Redesigning a minibinder against a bacterial hydrogenase maturation protease

The target is a hydrogenase maturation protease from Bacteria, a member of the family that trims the hydrogenase large subunit during its assembly. The binder is a 73-residue minibinder with two strands and two helices.

Target: MEASERTAAVFFVGNRLMLDDGVGPAAYDEILAGYDIPENVTLVDVGCMSLDMLPYVERYDVILTVDAVDGTGDAPGTVYRFEPDAMARHSGPEASLHDLKLVDLFDAASLMGYEAEGFCLGMQVGNPSPEQFVVGLTPECSAALPLLVETVVAELHRRGFPLRKK

Starting design: GIRYYEQEVNRNPQRIKLAKVLIARVEQRIADADDDDDDVERYRERLEFLQRKLVLLKAGKDKPRRVRIYVIQ

Backbone model:
Amino acid sequence: MEASERTAAVFFVGNRLMLDDGVGPAAYDEILAGYDIPENVTLVDVGCMSLDMLPYVERYDVILTVDAVDGTGDAPGTVYRFEPDAMARHSGPEASLHDLKLVDLFDAASLMGYEAEGFCLGMQVGNPSPEQFVVGLTPECSAALPLLVETVVAELHRRGFPLRKK
Amino acid sequence: GIRYYEQEVNRNPQRIKLAKVLIARVEQRIADADDDDDDVERYRERLEFLQRKLVLLKAGKDKPRRVRIYVIQ
Repeated sequence: MEASERTAAVFFVGNRLMLDDGVGPAAYDEILAGYDIPENVTLVDVGCMSLDMLPYVERYDVILTVDAVDGTGDAPGTVYRFEPDAMARHSGPEASLHDLKLVDLFDAASLMGYEAEGFCLGMQVGNPSPEQFVVGLTPECSAALPLLVETVVAELHRRGFPLRKK
Repeated sequence: GIRYYEQEVNRNPQRIKLAKVLIARVEQRIADADDDDDDVERYRERLEFLQRKLVLLKAGKDKPRRVRIYVIQ
């Protein structure tokens, strides 16, 4: 009867084996290790976003993403927060149905009759596509990872989802 | 006092492409369904809904938006 507590999901996007493309997964690990996660917040290590994630838009009131960004012109390690529409330099379900951005997921959900609140957090990376598998982050991104984590936690707090440290 | 970039975006062309992808996905689920699949009628209703949305998108107007990218300090 009474409206239940709002819910949030955070999608950590990227490939742990591809150097700075692992910044999302790295933030996932840090938050999971450093914070108590309340029942109304779900952290998801997603790798690549896909249309199979449409039920999350229906199920959660707020969806955030944490991902690498490139091509901004800023130094590696720079952290951003932005609407899903921003930084969508290419779009096209044709390019990859298994590598959608949050804006694509939200557009698909809207076409299906669902809406959710969403925002994106990102870090400018130096090398997201090494020629061979590399686990870990470049020094610049590693040094900035705490700021990315703090930005995610702050965004959750701002939206009514405080996390308790430890 | 906050540093940010502004960007102008129009998602209508991409929404048209996405609607076509969703239509194709639902069509494939209908084609793959067994005769006793309880969800087939729901898939057909969804297909009709998406097809109507696609028509509206193709007839629609461009609605550029200004969005901000905030740089964390």

The binder's strand 2 runs along a target strand, with Y70 and I72 pairing backbone to backbone with the target's R81 and V79, while I69 and V71 cover Y80. Helix 1 lies over an acidic stretch of the target. Its R11 and R15 face D104 and D107, and R25 reaches D52. Further along, L18 and L22 meet A108 and L111, and helix 2 adds F49, L50 and K53 around L111 and M112. At the binder's first strand and the loop before it, R3 and Y5 meet D74.

The structures are computed models, and the effects of the swaps come from computed interface scores, not experiments. Whether any of these designs really binds is unknown. Each mutant is compared with the baseline, the best design so far, and replaces it only if predicted to be better.

1. The first mutant carries R11F in helix 1 and R65K in strand 2. In the baseline, R11 lies along V103 and forms salt bridges with D104 and D107, while R65 bridges E83 and D85. The double mutant is thought to leave this binder less able to bind the target, a plain predicted loss, so the baseline stays. F11 finds no lasting partner, and K65 keeps D85 but loses E83. An uncharged ring probably cannot replace arginine beside two aspartates, though the swaps are not separated here.

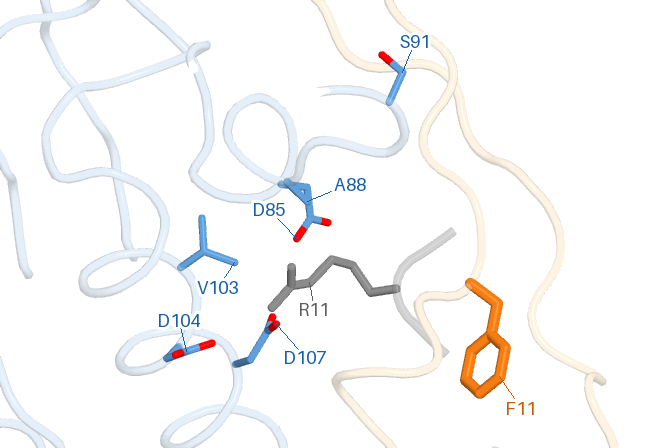
R11F, with the old side chain in gray, the new one in orange and target residues including D104, D107 and V103 in blue. These views use one predicted model apiece and draw its polar contacts as dashes; the text counts only contacts that most of the models share.

2. This mutant combines R3H, in the loop before strand 1, with R15Q in helix 1. R3 forms a salt bridge with D74; R15 rests against D107 and bridges it too. Following R3H and R15Q, this binder is predicted to bind the target less tightly, and the baseline is kept. H3 no longer holds D74, and Q15 still touches D107 but without a charge pair. Lost charge complementarity is the likely reason, with the two positions sharing the blame.

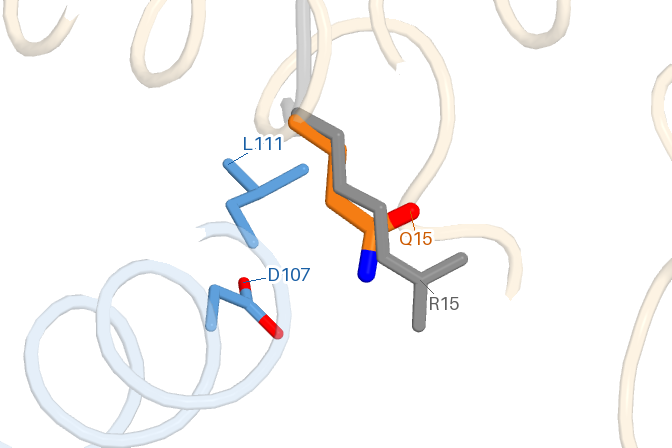
R15Q beside the target's D107 and L111.

3. Here V9I, in strand 1, joins R11F. V9 sits against D85, and R11 has the V103, D104 and D107 contacts described above. Predicted affinity class for V9I with R11F: compromised, and by a large margin. The baseline stays. The model does not place this mutant reliably on the target, so there are no new contacts to interpret. Losing the arginine's charge may contribute, but the contribution of V9I cannot be read.

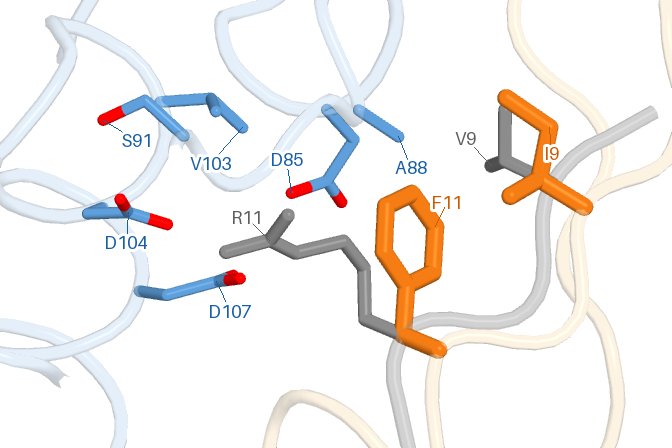
R11F and V9I near the target's D85, V103, D104 and D107.

4. The next mutant pairs R11Q with K53M in helix 2. R11 again starts from V103 and its two aspartates, and K53 lies against L111. The pair is thought to leave this binder less able to bind the target, and the baseline is unchanged. Q11 turns to D85, touching it and forming a hydrogen bond, while M53 remains on L111. Glutamine is polar but uncharged, so it probably repays only part of what the salt bridges gave.

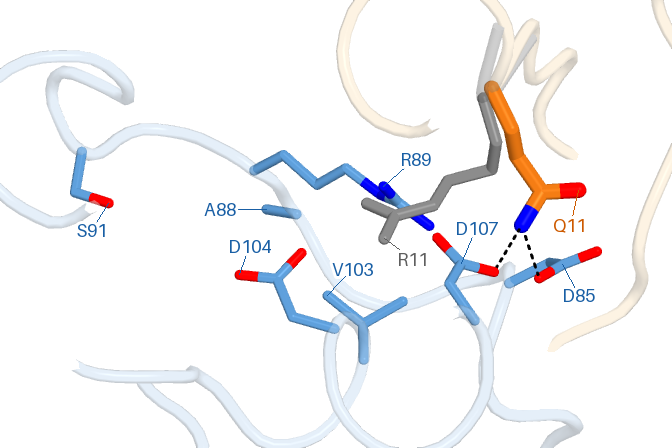
R11Q with target residues including D85, V103, D104 and D107.

5. Two helix 1 arginines change together: R11K and R15N. Between them they bridge D104 and D107, with D107 shared. Following these swaps, this binder is predicted to bind the target much less tightly, and the baseline holds. No trustworthy placement emerges, so the new contacts are unknown. K11 keeps its positive charge, whereas N15 is short and neutral; that makes N15 a suspect, not a proven cause.

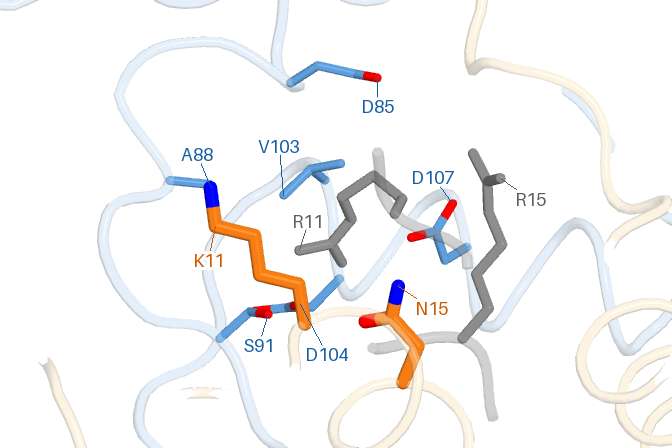
R11K and R15N laid onto the earlier design's pose, near the target's D85, D104 and D107.

6. This mutant carries R3G and V9Q. R3 bridges D74, and V9 rests on D85. Predicted affinity class for R3G with V9Q: compromised. The baseline stays. Q9 gains hydrogen bonds to the backbone of D85 and A86, and R15 picks up a salt bridge with D85. Against that, G3 has no side chain to answer D74's charge, and I72 loses T151. The loss at D74 may outweigh the gains, but the contacts do not settle it.

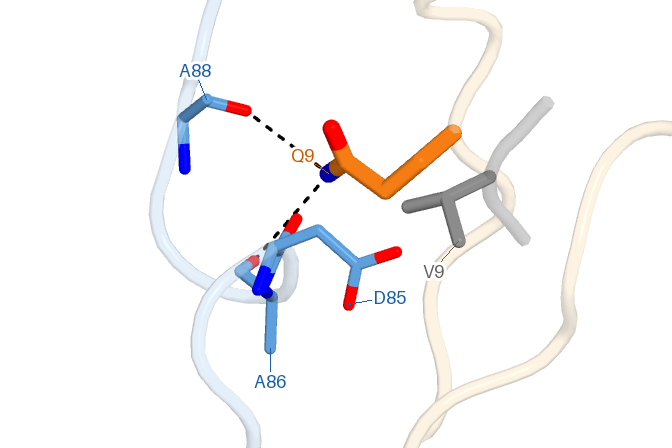
V9Q at the target's D85, A86 and A88.

7. K53Y in helix 2 comes with R68G in strand 2. K53 lies on L111, and R68 only grazes R81, F82 and E83. The double mutant is thought to leave this binder less able to bind the target, and the baseline remains. Y53 still covers L111, and G68 pairs with E83 through its backbone. V26 reaches M112 and Y70 reaches F119, but Y5 lets go of D74. With contacts both won and lost, the cause stays open.

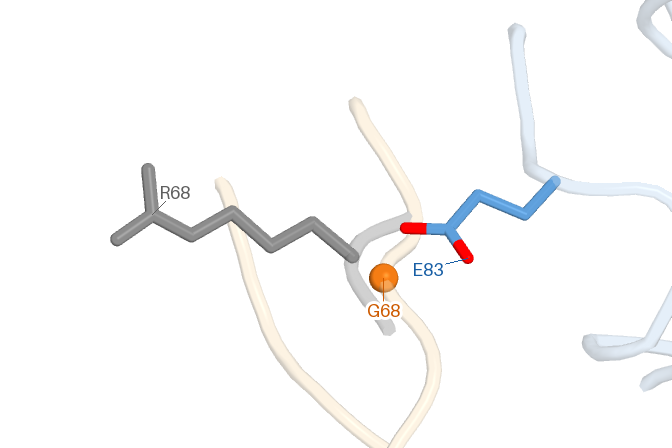
R68G beside the target's E83.

8. Two helix 1 swaps, L18I and V21I, are made together. L18 rests on D104, D107, A108 and L111, and V21 on L97. Following them, this binder is predicted to bind the target about as tightly as the baseline, which is kept. I18 holds D104, A108 and L111, while I21 makes only light contact with L51 and L97. Exchanging one greasy, similarly sized side chain for another probably changes little here.

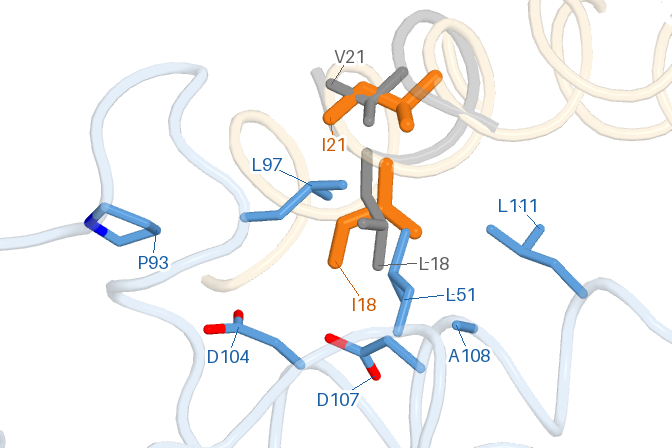
L18I and V21I among the target's L51, L97, D104, A108 and L111.

9. Y5R in strand 1 is combined with R65Q in strand 2. Y5 rests on D74 and hydrogen-bonds to it; R65 bridges E83 and D85. Predicted affinity class for Y5R with R65Q: compromised. The baseline stays. R5 does form a salt bridge with D74, but Q65 merely skims D85, and V67 loses E83. The missing positive charge at position 65 is a reasonable suspect, since the new arginine finds a partner.

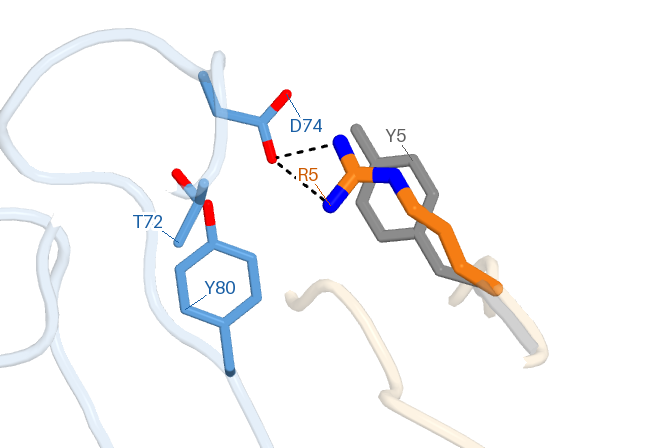
Y5R near the target's T72, D74 and Y80.

10. L18Y in helix 1 is paired with K53P in helix 2. L18 spans D104, D107, A108 and L111, and K53 lies on L111. The pair is thought to leave this binder far less able to bind the target, and the baseline is retained. Y18 reaches L97 and L100 but gives up D107 and L111; P53 still touches L111. Proline tends to disrupt helices, which may explain much of the loss, but Y18 is not cleared.

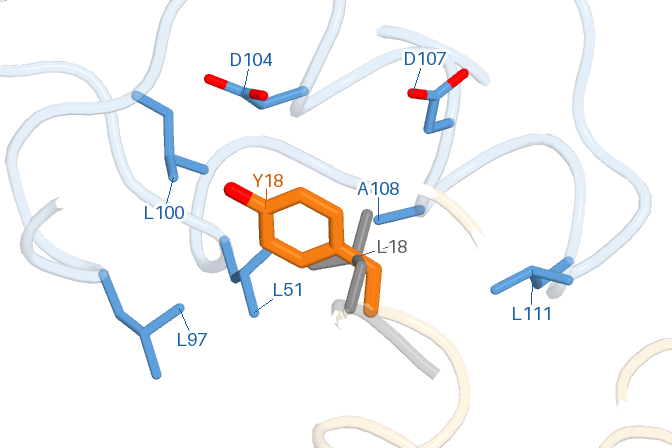
L18Y among the target's L97, L100, D104, A108 and L111.

11. This mutant puts polar groups at two greasy sites, L22K in helix 1 and L50N in helix 2. L22 covers L51, A108 and L111, and L50 covers L111 and M112. Following the swaps, this binder is predicted to bind the target less tightly, and the baseline stays. The binder shifts on the surface. K22 bridges E115 and hydrogen-bonds to S110, but N50 makes no lasting contact. Polar side chains probably serve the greasy patch around L111 poorly.

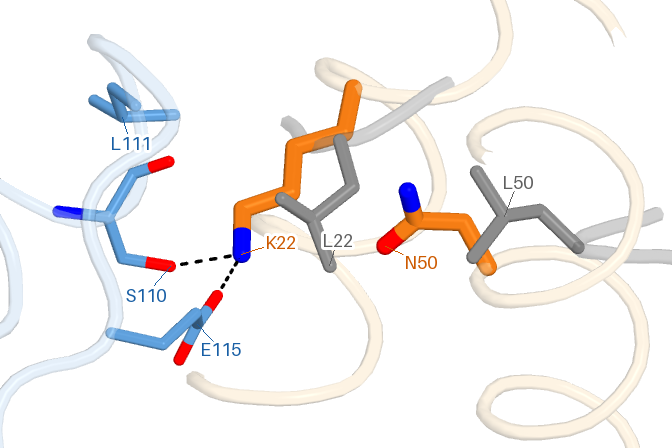
L22K and L50N, with the old binder laid onto the new pose, near the target's S110, L111 and E115.

12. V21I returns, this time with V71I in strand 2. V21 sits on L97 and V71 on Y80. Predicted affinity class for V21I with V71I: essentially unaltered. The baseline is kept. Both isoleucines keep their predecessors' contacts. R15 gains a bridge to D85 while R3 drops D74. The small increase in greasy bulk seems to be tolerated at both sites.

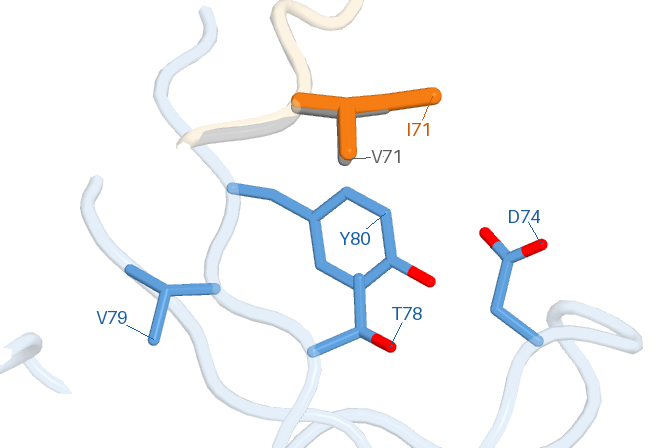
V71I with the target's D74, T78, V79 and Y80.

13. Two helix 2 positions change, F49R and K53E. F49 rests on M112, and K53 on L111. The double mutant is thought to leave this binder better able to bind the target, a plain predicted gain, and it becomes the new baseline. R49 hydrogen-bonds to the backbone of S110 and L111 and touches G113, while E53 stays on L111. The long polar arginine probably satisfies backbone groups that phenylalanine could not. What E53 adds is not visible in the contacts.

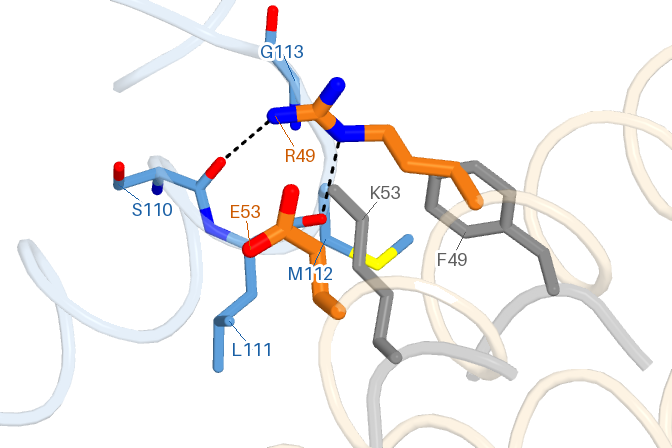
F49R and K53E at the target's S110, L111, M112 and G113.

14. On the new baseline, R3A and Y5S are made together. Both old side chains meet D74, R3 by a salt bridge and Y5 by a hydrogen bond and direct contact. Following the swaps, this binder is predicted to bind the target less tightly, so the baseline stays. Neither A3 nor S5 makes a lasting contact with the target. Both are probably too small to replace what was there, though their shares cannot be divided.

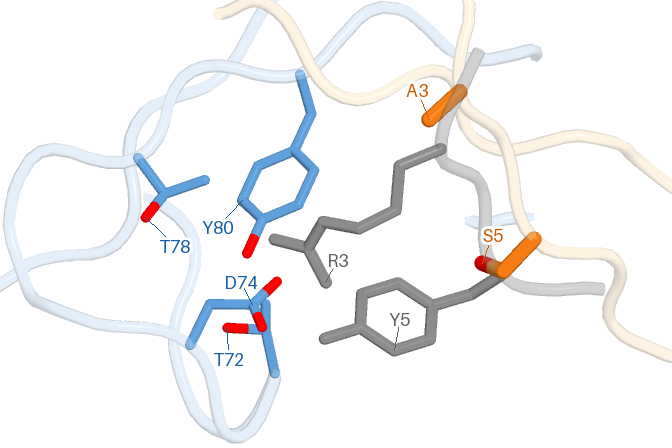
Y5S and R3A near the target's T72, D74, T78 and Y80.

15. L18I returns, now with R46Q in helix 2. In this baseline L18 rests only on D104, while R46 bridges the target's E58, touches M112 and hydrogen-bonds to Y114. Predicted affinity class for L18I with R46Q: improved. This mutant becomes the baseline. I18 spreads over D104, D107, A108 and L111, and Q46 keeps only M112. The broader greasy contact at position 18 may be what helps, but Q46's effect is not isolated, and its lost contacts leave some doubt.

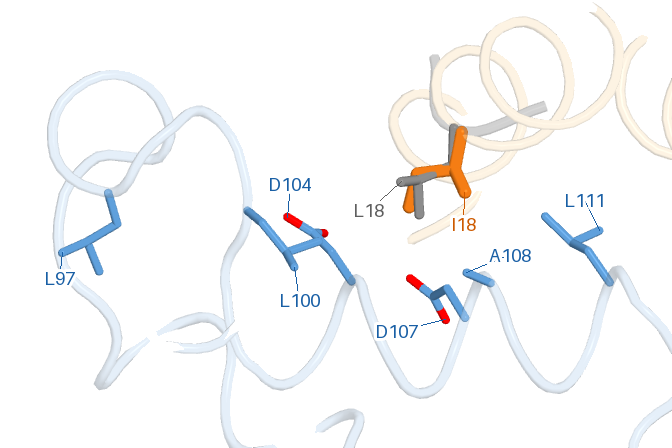
L18I among the target's L97, D104, D107, A108 and L111.

16. Strand 2 takes V67F and V71I. V67 sits on E83 and A86, and V71 on Y80. The pair is thought to leave this binder less able to bind the target, and the baseline stays. F67 touches D85 as well as E83 and A86, and I71 holds Y80, yet R3 loses D74, Q14 loses D104 and R65 loses E83. The larger ring may crowd its surroundings; V71I looked neutral in its earlier pairing.

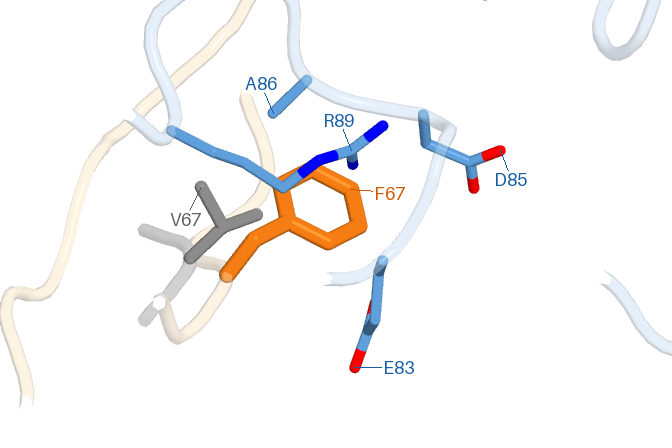
V67F with the target's E83, D85, A86 and R89.

17. R15K in helix 1 is joined by Q73N at the binder's end. R15 bridges D85 and D107, while Q73 has no lasting contact. Following these swaps, this binder is predicted to bind the target about as tightly as the baseline, which is kept. K15 still touches D107, though no salt bridge is seen, and N73 brushes L147. Lysine keeps a positive charge near the aspartates, which probably makes it an acceptable stand-in.

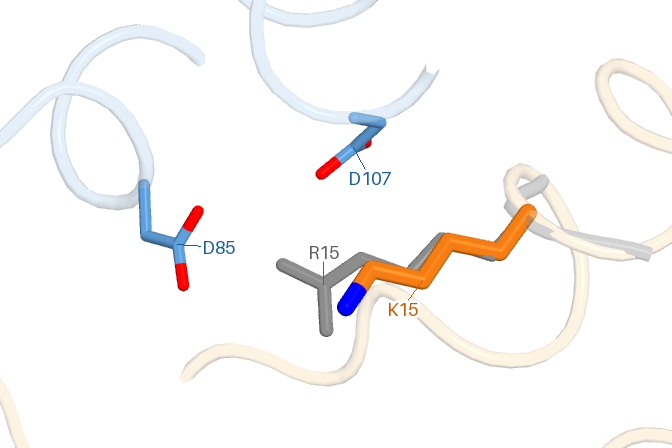
R15K beside the target's D85 and D107.

18. V67F is tried again, with Q73N as its partner. V67 covers E83 and A86, and Q73 makes no lasting contact. Predicted affinity class for V67F with Q73N: compromised. The baseline stays. F67 meets D85 and A86 but not E83, N73 brushes L147, and V9 and R15 both lose D85. Q73N looked neutral beside R15K, so suspicion falls on F67, whose bulk may again disturb its neighbors.

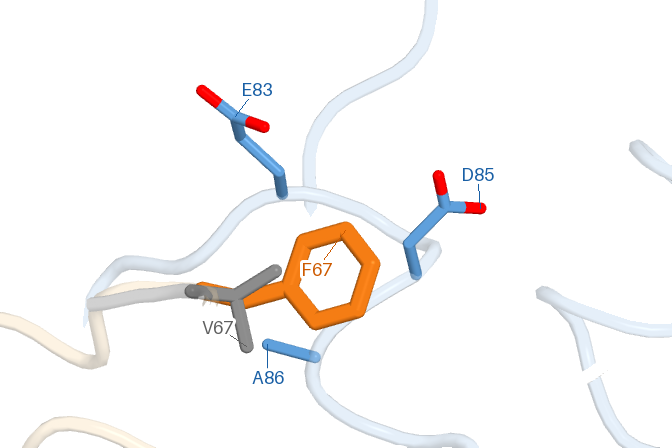
V67F near the target's E83, D85 and A86.

19. The last mutant takes two positions back to their starting residues, I18L and R49F. I18 covers D104, D107, A108 and L111; R49 hydrogen-bonds to the backbone of S110 and L111 and touches M112 and G113. The pair is thought to leave this binder less able to bind the target, and the baseline stands. L18 keeps only D104 and D107, while F49 rests on L111, M112 and G113. Phenylalanine's side chain cannot make R49's hydrogen bonds, a likely part of the loss.

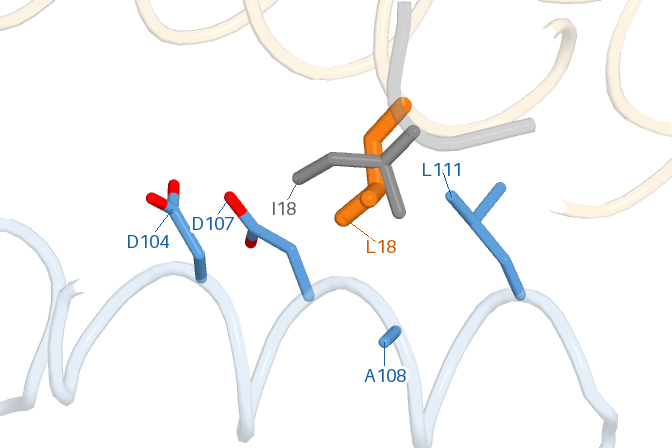
I18L near the target's D104, D107, A108 and L111.

The best design overall is therefore the mutant from paragraph 15, which carries L18I, R46Q, F49R and K53E. It is predicted to bind far better than the starting design, and its modelled interface is confident.

Final design: GIRYYEQEVNRNPQRIKIAKVLIARVEQRIADADDDDDDVERYREQLERLQRELVLLKAGKDKPRRVRIYVIQ

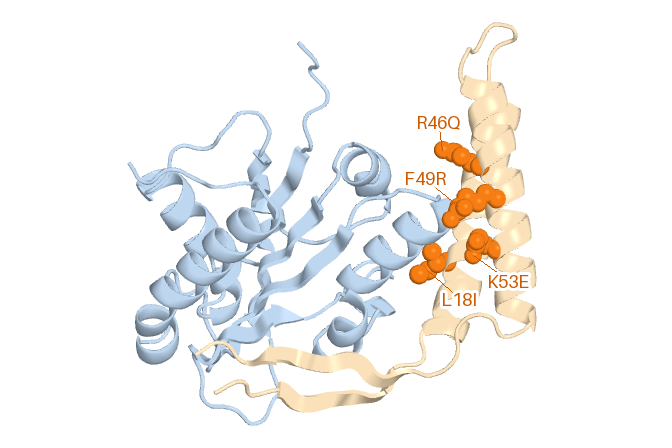
The whole final complex, with the target in pale blue, the binder in pale orange and the side chains that differ from the start as orange spheres.

What does this target want from a binder? The predictions favor positive charge over its acidic stretch. Arginine at position 11 faces D104 and D107, and every mutant that replaces it, even with lysine, is predicted to be worse, always with a second swap present. Position 15 seems to need charge more than arginine itself: lysine is tolerated, while the mutants with glutamine or asparagine do worse. Arginine at 65 suits E83 and D85, and both mutants that change it lose ground.

Around A108, L111 and M112, the predictions favor greasy side chains at 18, 22 and 50. Isoleucine at 18 is neutral in one pairing and part of a gain in another. Position 49 is the exception, where arginine can reach the backbone of S110 and L111. At 53, glutamate appears in the improved pair, while the mutants with methionine, tyrosine or proline fare worse.

On strand 2, valine at 67 is the safer choice, since phenylalanine appears in two losing pairs, each with a partner that looked neutral elsewhere. Isoleucine at 71 seems harmless. Near D74, keeping R3 and Y5 is favored, but with less certainty: one mutant loses the R3 salt bridge at no predicted cost, and no swap there was tested alone.

The things to avoid are neutral replacements for the arginines facing acids, polar groups in the greasy patch, proline within helix 2 and extra bulk at 67. A new contact is not enough by itself, as several mutants gain hydrogen bonds or salt bridges and are still predicted to bind less well.